# Designing a nanobody against an Enterobacterales toxin

The target is a toxin from Enterobacterales.

Target sequence: MKKEIVITPSANEDLLTIWLYGCWNFGEMQADRYAMNINKLFSNLMVNNFGGRRTDYGRNFYSVIHSEHIVIYRVEPEQIIIARILHQSQDAPSHITWDTSF

Starting nanobody, numbered sequentially rather than by an antibody scheme: ELQLVESGGGLVQAGGSLTVSCAASGFLLFVNDVGWSRQAPGKERELVAYISSLGDIDYEDTVKGRFTISRDNAKNTLYLQMNSLKPEDTAMYYCARFRYGTTEADYWGQGTQVTVSG

Predicted complex (target, then binder):
């Protein structure tokens, strides 16, 4: 069944940072499209968990790649928690600060 | 820090126009479900205009054709342009962010007062 999407404060900040970088380097139109495509990926996760399991991040963690970035998320019974959106070069558990207050 | 700050309210004569604004910080407005609600004295808060993260727009029946919701992605700002204003449009107007895929607000601003005289 359809799960609720919860975007953590850190993931919101990641997306904002990605958008700002895109605006500076590629222009607003391309930055907007990139951010909207990541958001469409969240919408798709609501109905189908198509990401790969990431036990290196912990129990029930998954990831899905979108172009230069990777979305790290956790699957719970009634919700999917978008934990971080990282550049692929930064995809290592030892370098990640989490919003563990969930 | 997440914030929604409304502005642009005021007094306007019936038949007039007014645009209210909502500046967002801490998240990207245009990839979230957002909208405007209003609360008139003695009434319950009602959804006025809605724009989903996917770009779908909906209006409450009594404002269709008169109000236009829009956003400026670069300024991270949501707008409600109100034309042909009537006294019954008098209310406190609130910007809201909705839980993903719903019209249940998970955050809203302090509101901005719109008063239509005459």
């Amino acid at each position: 069944m359809k799960k609720e999407i919860v975007i953590t404060p850190s993931a919101n900040e990641d997306l904002l940072t990605i958008w700002l970088y895109g605006c500076w380097n590629f222009g607003e139109m391309q930055a907007d499209r990139y951010a909207m495509n990541i958001n469409k990926l969240f919408s798709n996760l609501m109905v189908n968990n198509f990401g790969g399991r990431r036990t290196d991040y912990g129990r029930n963690f998954y990831s899905v790649i979108h172009s230069e970035h990777i979305v790290i998320y956790r699957v719970e019974p009634e919700q999917i928690i978008i934990a971080r959106i990282l550049h692929q070069s930064q995809d290592a558990p030892s370098h990640i600060t989490w919003d563990t207050s969930f | 820090e997440l914030q929604l700050v409304e502005s642009g309210g005021g007094l306007v004569q019936a038949g007039g126009s007014l645009t209210v604004s909502c500046a967002a910080s801490g998240f990207l407005l245009f990839v979230n479900d957002v909208g405007w609600s209003r609360q008139a004295p003695g009434k319950e808060r009602e959804l006025v205009a809605y724009i989903s993260s996917l770009g779908d727009i909906d209006y409450e029946d009594t404002v269709k054709g008169r109000f236009t919701i829009s956003r400026d992605n670069a300024k991270n700002t949501l707008y409600l342009q109100m034309n042909s204003l009537k006294p019954e449009d008098t209310a406190m107007y609130y910007c809201a962010r909705f839980r993903y895929g719903t019209t249940e607000a998970d955050y809203w601003g302090q509101g901005t007062q719109v008063t239509v005289s005459g």

All structures and binding effects here are computed predictions, so experiments might show something different.

## 1. Phe30Trp

The starting design is the first template. Its Phe30, in CDR1, rests against target Trp19, Asp32, Ala35 and Met36, and this edit enlarges it to tryptophan. The variant is predicted to behave as a compromised binder, so the template stays. No reliable bound structure emerges, and the double ring may simply be too bulky for this helical surface.

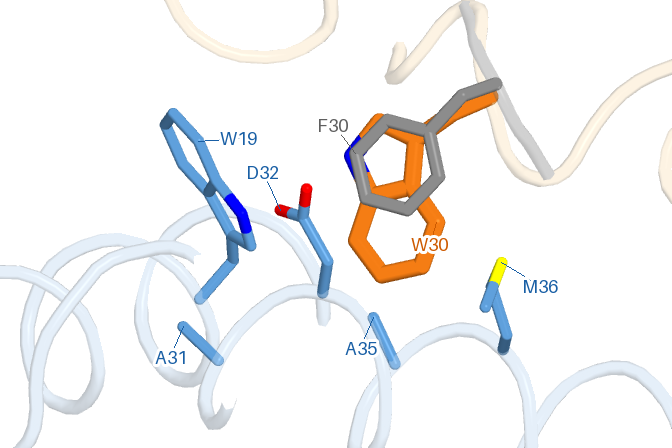
Phe30Trp laid onto the template's pose, with the old side chain in gray, the new one in orange, and target Trp19, Ala31, Asp32, Ala35 and Met36 in blue. Each close-up shows one of several predicted models, with close polar atoms joined by dashes; the discussion ignores those that don't recur across predictions.

## 2. Asn32Tyr

Binder Asn32, in CDR1, has no lasting contact with the target. Once Asn32Tyr is in the sequence, affinity is expected to be higher, and this variant becomes the template.

The tyrosine packs against target Asn12 and hydrogen-bonds to it, probably spanning a gap that asparagine cannot. Nearby, binder Val31 gains a backbone hydrogen bond to target Asn39 and loses touch with target Ala35, while binder Ser53 gives up its bond to that same Asn39.

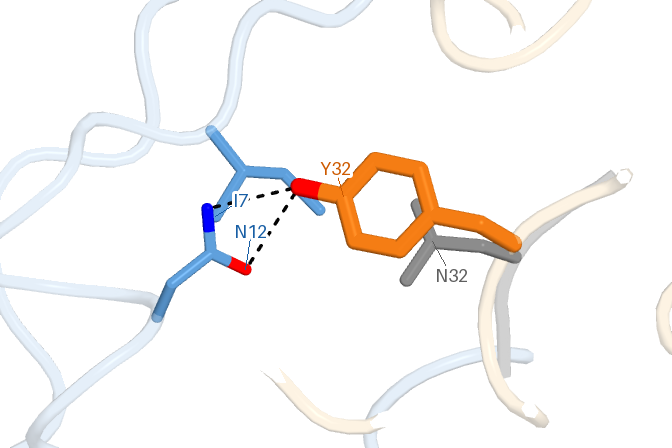
Asn32Tyr beside target Ile7 and Asn12.

## 3. Phe30Tyr

This edit adds a hydroxyl to the binder ring that meets target Trp19, Asp32, Ala35 and Met36. In the prediction, Phe30Tyr leaves the nanobody binding far less tightly, and it is not kept. The variant cannot be placed with confidence, but one plausible cost is burying a polar group without a good partner.

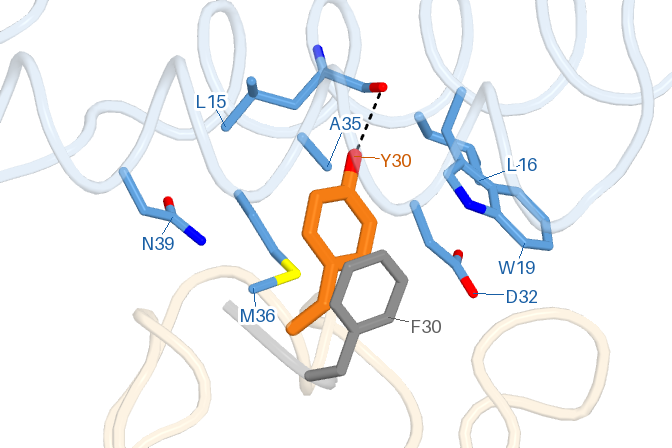
Phe30Tyr among target residues including Trp19, Asp32, Ala35 and Met36.

## 4. Val31Leu

Binder Val31, in CDR1, touches target Leu15 and Asn39, and its backbone hydrogen-bonds to the latter. Under Val31Leu, computed affinity holds about steady, so the template keeps valine. Leucine preserves those interactions and also reaches target Ala35 and Met36. There seems to be room for a slightly longer aliphatic chain, though extra contact brings no clear benefit.

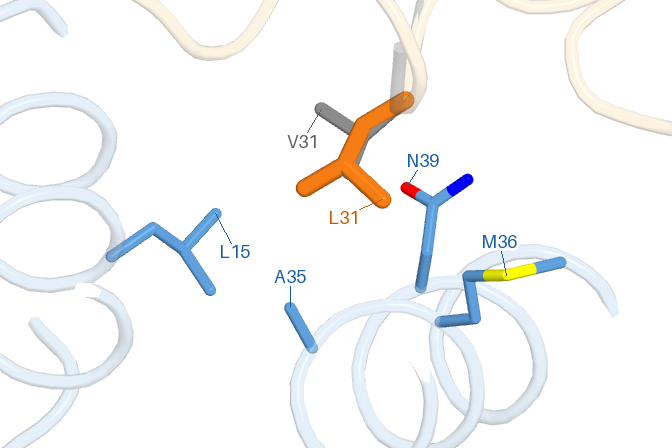
Val31Leu with target Leu15, Ala35, Met36 and Asn39.

## 5. Val31Pro

The same binder valine, next to target Leu15 and Asn39, now becomes proline. The modelled variant behaves as a severely compromised binder and is dropped. It has no trustworthy pose to inspect. Proline lacks an amide hydrogen and restricts the backbone, so it could disturb both the bond to target Asn39 and the shape of CDR1.

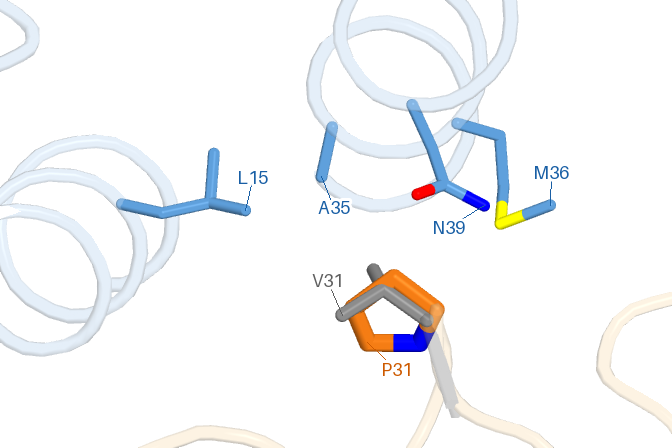
Val31Pro laid onto the template's pose, near target Leu15, Ala35, Met36 and Asn39.

## 6. Phe27Thr

Binder Phe27, in CDR1, lies against target Asn12. Once threonine takes its place, predicted affinity is far lower, so phenylalanine stays. The bound arrangement is uncertain, and the ring's modest target contact hardly explains so large a loss. It may also brace CDR1 from within, which a small polar side chain would do poorly.

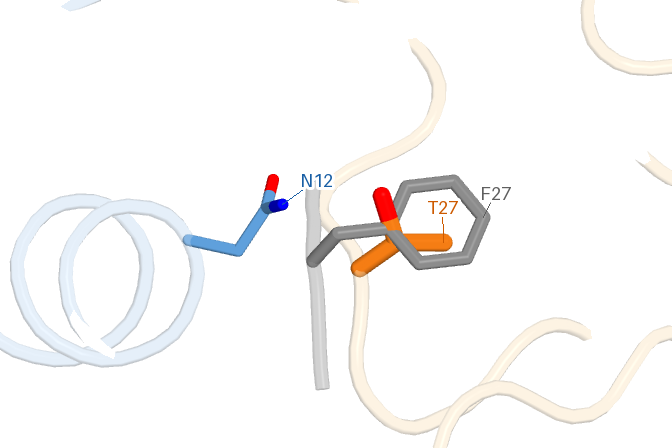
Phe27Thr next to target Asn12.

## 7. Val31Phe and Arg99Pro

Binder Val31, which contacts target Leu15 and Asn39, becomes phenylalanine, while CDR3 Arg99, which only grazes target Glu4, becomes proline. Together they are predicted to leave the nanobody binding less tightly, and neither is kept.

Phe31 meets target Leu15, Ala35, Ile38 and Asn39 but lacks valine's backbone bond, and Pro99 rests on target Glu4. Target Asn39 picks up backbone bonds from binder Phe30 and Ser53, plus packing from Leu54. However, binder Phe27, Leu28 and Phe30 lose target Asn12, Leu15 and Trp19, respectively. CDR1 appears displaced, though the blame cannot be divided between the edits.

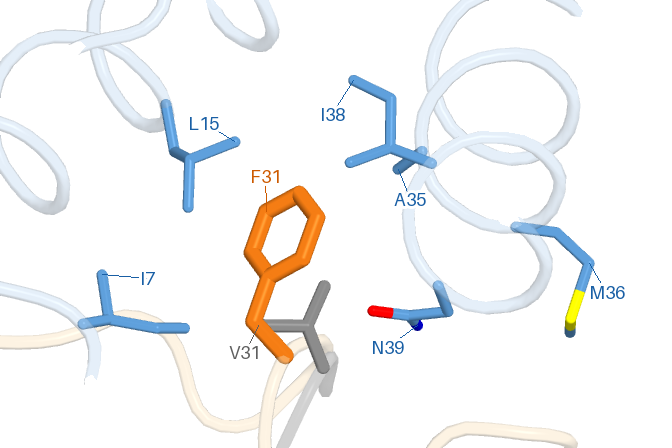
Val31Phe with target Ile7, Leu15, Ala35, Met36, Ile38 and Asn39.

## 8. Ser53Gln and Tyr100Phe

Binder Ser53, in CDR2, brushes target Met36 and Asn39. Tyr100, in CDR3, sits against target Ile5, Ile7, Asn39, Phe42 and Met46, hydrogen-bonding to Ser43 and to the side chain and backbone of Asn39. Under Ser53Gln with Tyr100Phe, modelled affinity goes down, and the template is unchanged.

Gln53 bonds to target Asn39, while Phe100 retains much of the packing but none of the hydrogen bonds. Either the missing hydroxyl or the longer glutamine could be responsible.

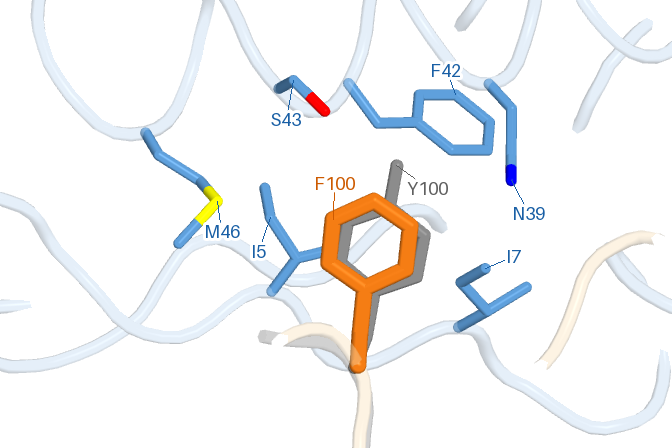
Tyr100Phe with target Ile5, Ile7, Asn39, Phe42, Ser43 and Met46.

## 9. Leu28Trp

Binder Leu28, in CDR1, occupies a hydrophobic patch formed by target Leu15, Leu16 and Trp19. Variant Leu28Trp is computed to behave as a much poorer binder, so leucine remains. No convincing complex is obtained. Tryptophan is hydrophobic too, so the likely problem is fitting a broad, rigid ring where a compact chain sits.

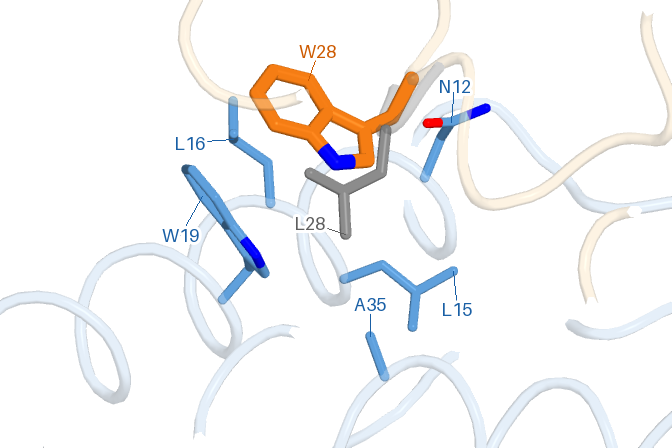
Leu28Trp near target Asn12, Leu15, Leu16, Trp19 and Ala35.

## 10. Phe30Met

Here methionine replaces the binder ring facing target Trp19, Asp32, Ala35 and Met36. With Phe30Met in the sequence, affinity is predicted to be higher, and the edit joins Tyr32 in the template.

Methionine touches the same residues, and the backbone bond from binder Val31 to target Asn39 drops out of this model, so the contacts alone do not explain the gain. A flexible chain may fit more comfortably than a ring, which would also account for tryptophan and tyrosine faring poorly.

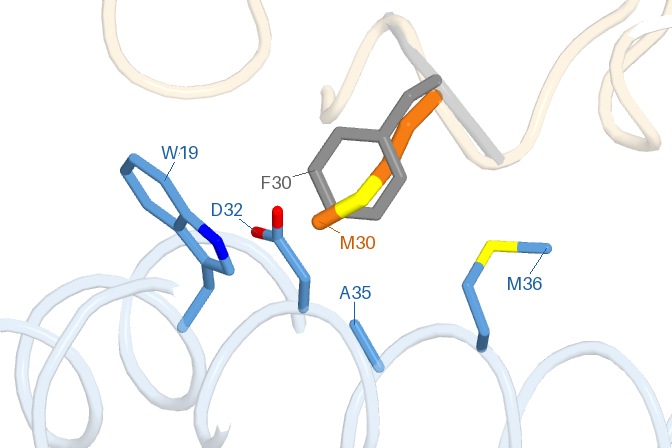
Phe30Met with target Trp19, Asp32, Ala35 and Met36.

## 11. Gly26His and Thr103Arg

Binder Gly26, in CDR1, only skims target Asn12, Glu13 and Leu16, and Thr103, in CDR3, has no persistent target contact. Changing them to histidine and arginine is expected to leave the nanobody binding more tightly, and both edits enter the template.

His26 packs against target Glu13 and hydrogen-bonds to it, a sensible pairing of a donor with a carboxylate. Arg103 finds no stable partner. Histidine is the more obvious explanation, but this variant does not separate their effects.

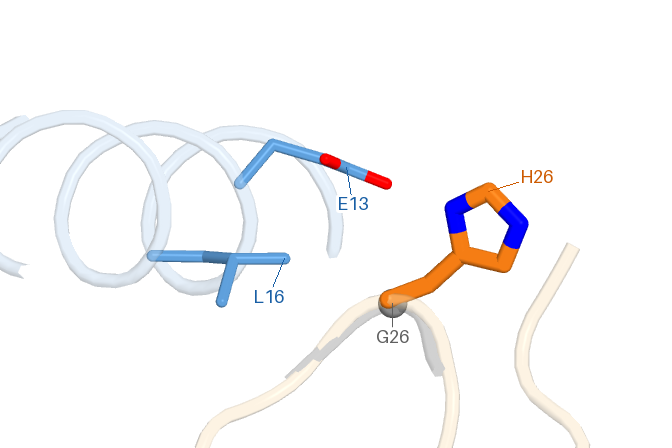
Gly26His beside target Glu13 and Leu16.

## 12. Leu28Phe and Val31Ile

Binder Leu28 contacts target Leu15, Leu16 and Trp19. Binder Val31 touches target Leu15 and Asn39, with its backbone bond to Asn39 present again in this template. Under Leu28Phe with Val31Ile, predicted affinity falls sharply, and both edits are discarded.

Phe28 covers the same patch, while Ile31 holds on to target Asn39 but loses Leu15. Framework Asn73 gains contact with target Trp19, and binder His26 separates from target Glu13. The combined bulk may be levering CDR1 out of position.

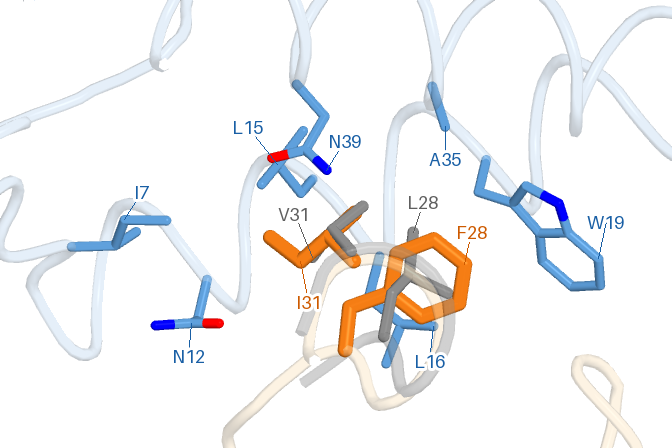
Leu28Phe and Val31Ile among target residues including Leu15, Leu16, Trp19 and Asn39.

## 13. His26Gly and Val31Phe

Binder His26, bonded to target Glu13, returns to glycine, and Val31, beside target Leu15 and Asn39, becomes phenylalanine. This variant behaves as a weaker binder in the prediction, so the template stands.

Gly26 has no steady contact, and Phe31 meets target Leu15, Ala35, Ile38 and Asn39 without the backbone bond. Binder Met30 and Ser53 gain backbone bonds to target Asn39, but binder Phe27, Leu28 and Met30 lose target Asn12, Leu15 and Asp32, respectively. The resemblance to variant 7 suggests that Phe31 shifts the loop, although removing histidine may also cost something.

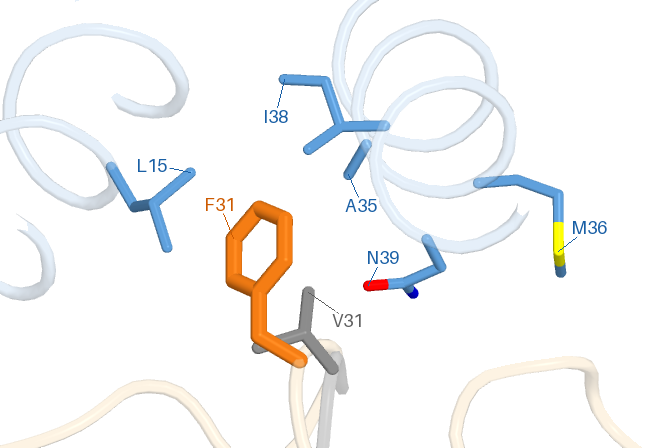
Val31Phe with target Leu15, Ala35, Met36, Ile38 and Asn39.

## 14. Arg99Pro

In the current template, binder Arg99 forms a salt bridge with Glu4 on a target strand. Once Arg99Pro alone is in the sequence, computed affinity is far lower, and arginine is retained.

Proline scarcely reaches Glu4, and neighbouring binder Tyr100 loses its bond to the backbone of target Asn39. The penalty probably combines a lost charge pair with a constrained CDR3 that presents tyrosine less well.

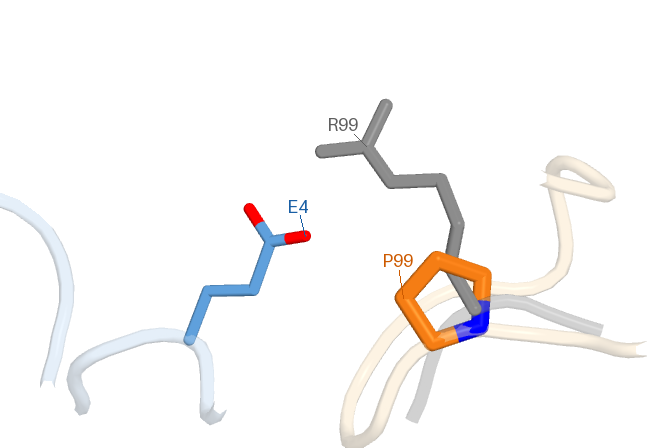
Arg99Pro next to target Glu4.

## 15. Arg97Lys and Tyr100Phe

Binder Arg97, in CDR3, makes glancing contact with target Asn12. Binder Tyr100 packs against target Ile5, Ile7, Asn39 and Met46 and bonds to Asn39 and Ser43. Swapping in lysine and phenylalanine is predicted to leave the nanobody binding about as tightly, so the template stays.

Lys97 has no regular target contact. Phe100 loses the hydrogen bonds but keeps the packing and adds target Phe42. Binder Tyr32 gains target Ile7, while binder Val31 stops packing against target Asn39. The hydroxyl at position 100 thus looks dispensable here, unless the other changes compensate for it.

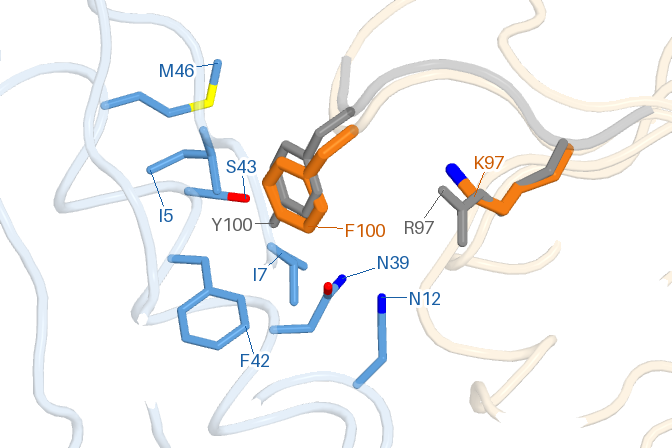
Tyr100Phe and Arg97Lys with target Ile5, Ile7, Asn12, Asn39, Phe42, Ser43 and Met46.

## 16. Phe27Leu and Tyr100Gln

Binder Phe27, against target Asn12, becomes leucine, and Tyr100, engaging target Ile5, Ile7, Asn39, Ser43 and Met46, becomes glutamine. Under these edits, modelled affinity drops steeply, and neither is carried forward.

Leu27 still touches target Asn12, but Gln100 only grazes target Ile5, Ser43 and Met46. Binder Leu28 and Val31 both lose target Leu15, although binder Tyr32 gains target Ile7. Taking the ring away from a largely hydrophobic site is a likely cause, but Leu27 may contribute.

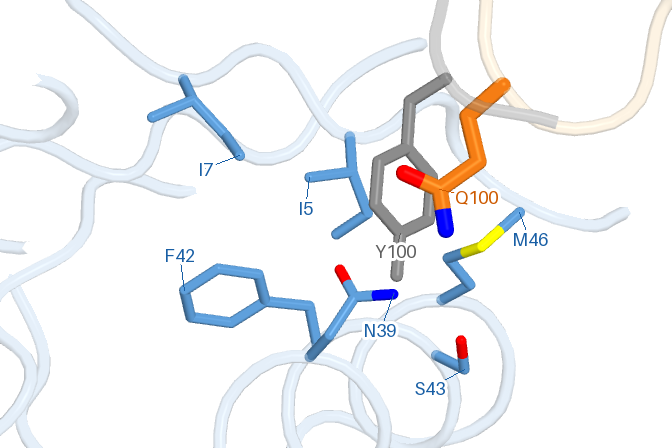
Tyr100Gln with target Ile5, Ile7, Asn39, Phe42, Ser43 and Met46.

## What this target wants from a binder

The best design overall is variant 11, which carries Gly26His, Phe30Met, Asn32Tyr and Thr103Arg. It is predicted to bind far better than the start, with a confidently modelled interface.

Final sequence: ELQLVESGGGLVQAGGSLTVSCAASHFLLMVYDVGWSRQAPGKERELVAYISSLGDIDYEDTVKGRFTISRDNAKNTLYLQMNSLKPEDTAMYYCARFRYGTREADYWGQGTQVTVSG

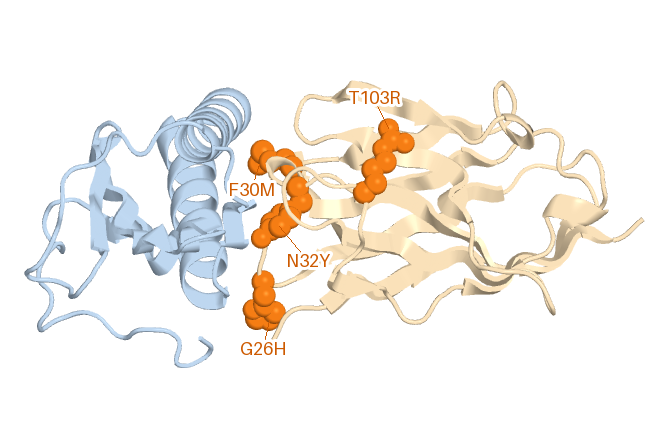
The final complex, with the target in pale blue, the binder in pale orange and the side chains that differ from the start as orange spheres.

The predictions favor a CDR1 that meets the target's helices with moderately sized hydrophobic side chains. That means Leu28 on target Leu15, Leu16 and Trp19, flexible Met30 on target Trp19, Asp32, Ala35 and Met36, and valine or leucine at binder position 31, with its backbone bonded to target Asn39. Around these, they favor Phe27 and Tyr32 against target Asn12, and probably His26 as a partner for target Glu13, though it was only introduced alongside Arg103.

In CDR3, they favor positively charged Arg99 opposite target Glu4 and an aromatic ring at position 100 over target Ile5, Ile7 and Met46. Binder Ser53 and Asn73 add hydrogen bonds to target Asn39 and Asp32, respectively.

They disfavor tryptophan at binder position 28, tryptophan or tyrosine at 30, threonine at 27, and proline at 31 or 99. Phenylalanine at 28 or 31 and glutamine at 100 also look risky, although that evidence comes only from paired edits.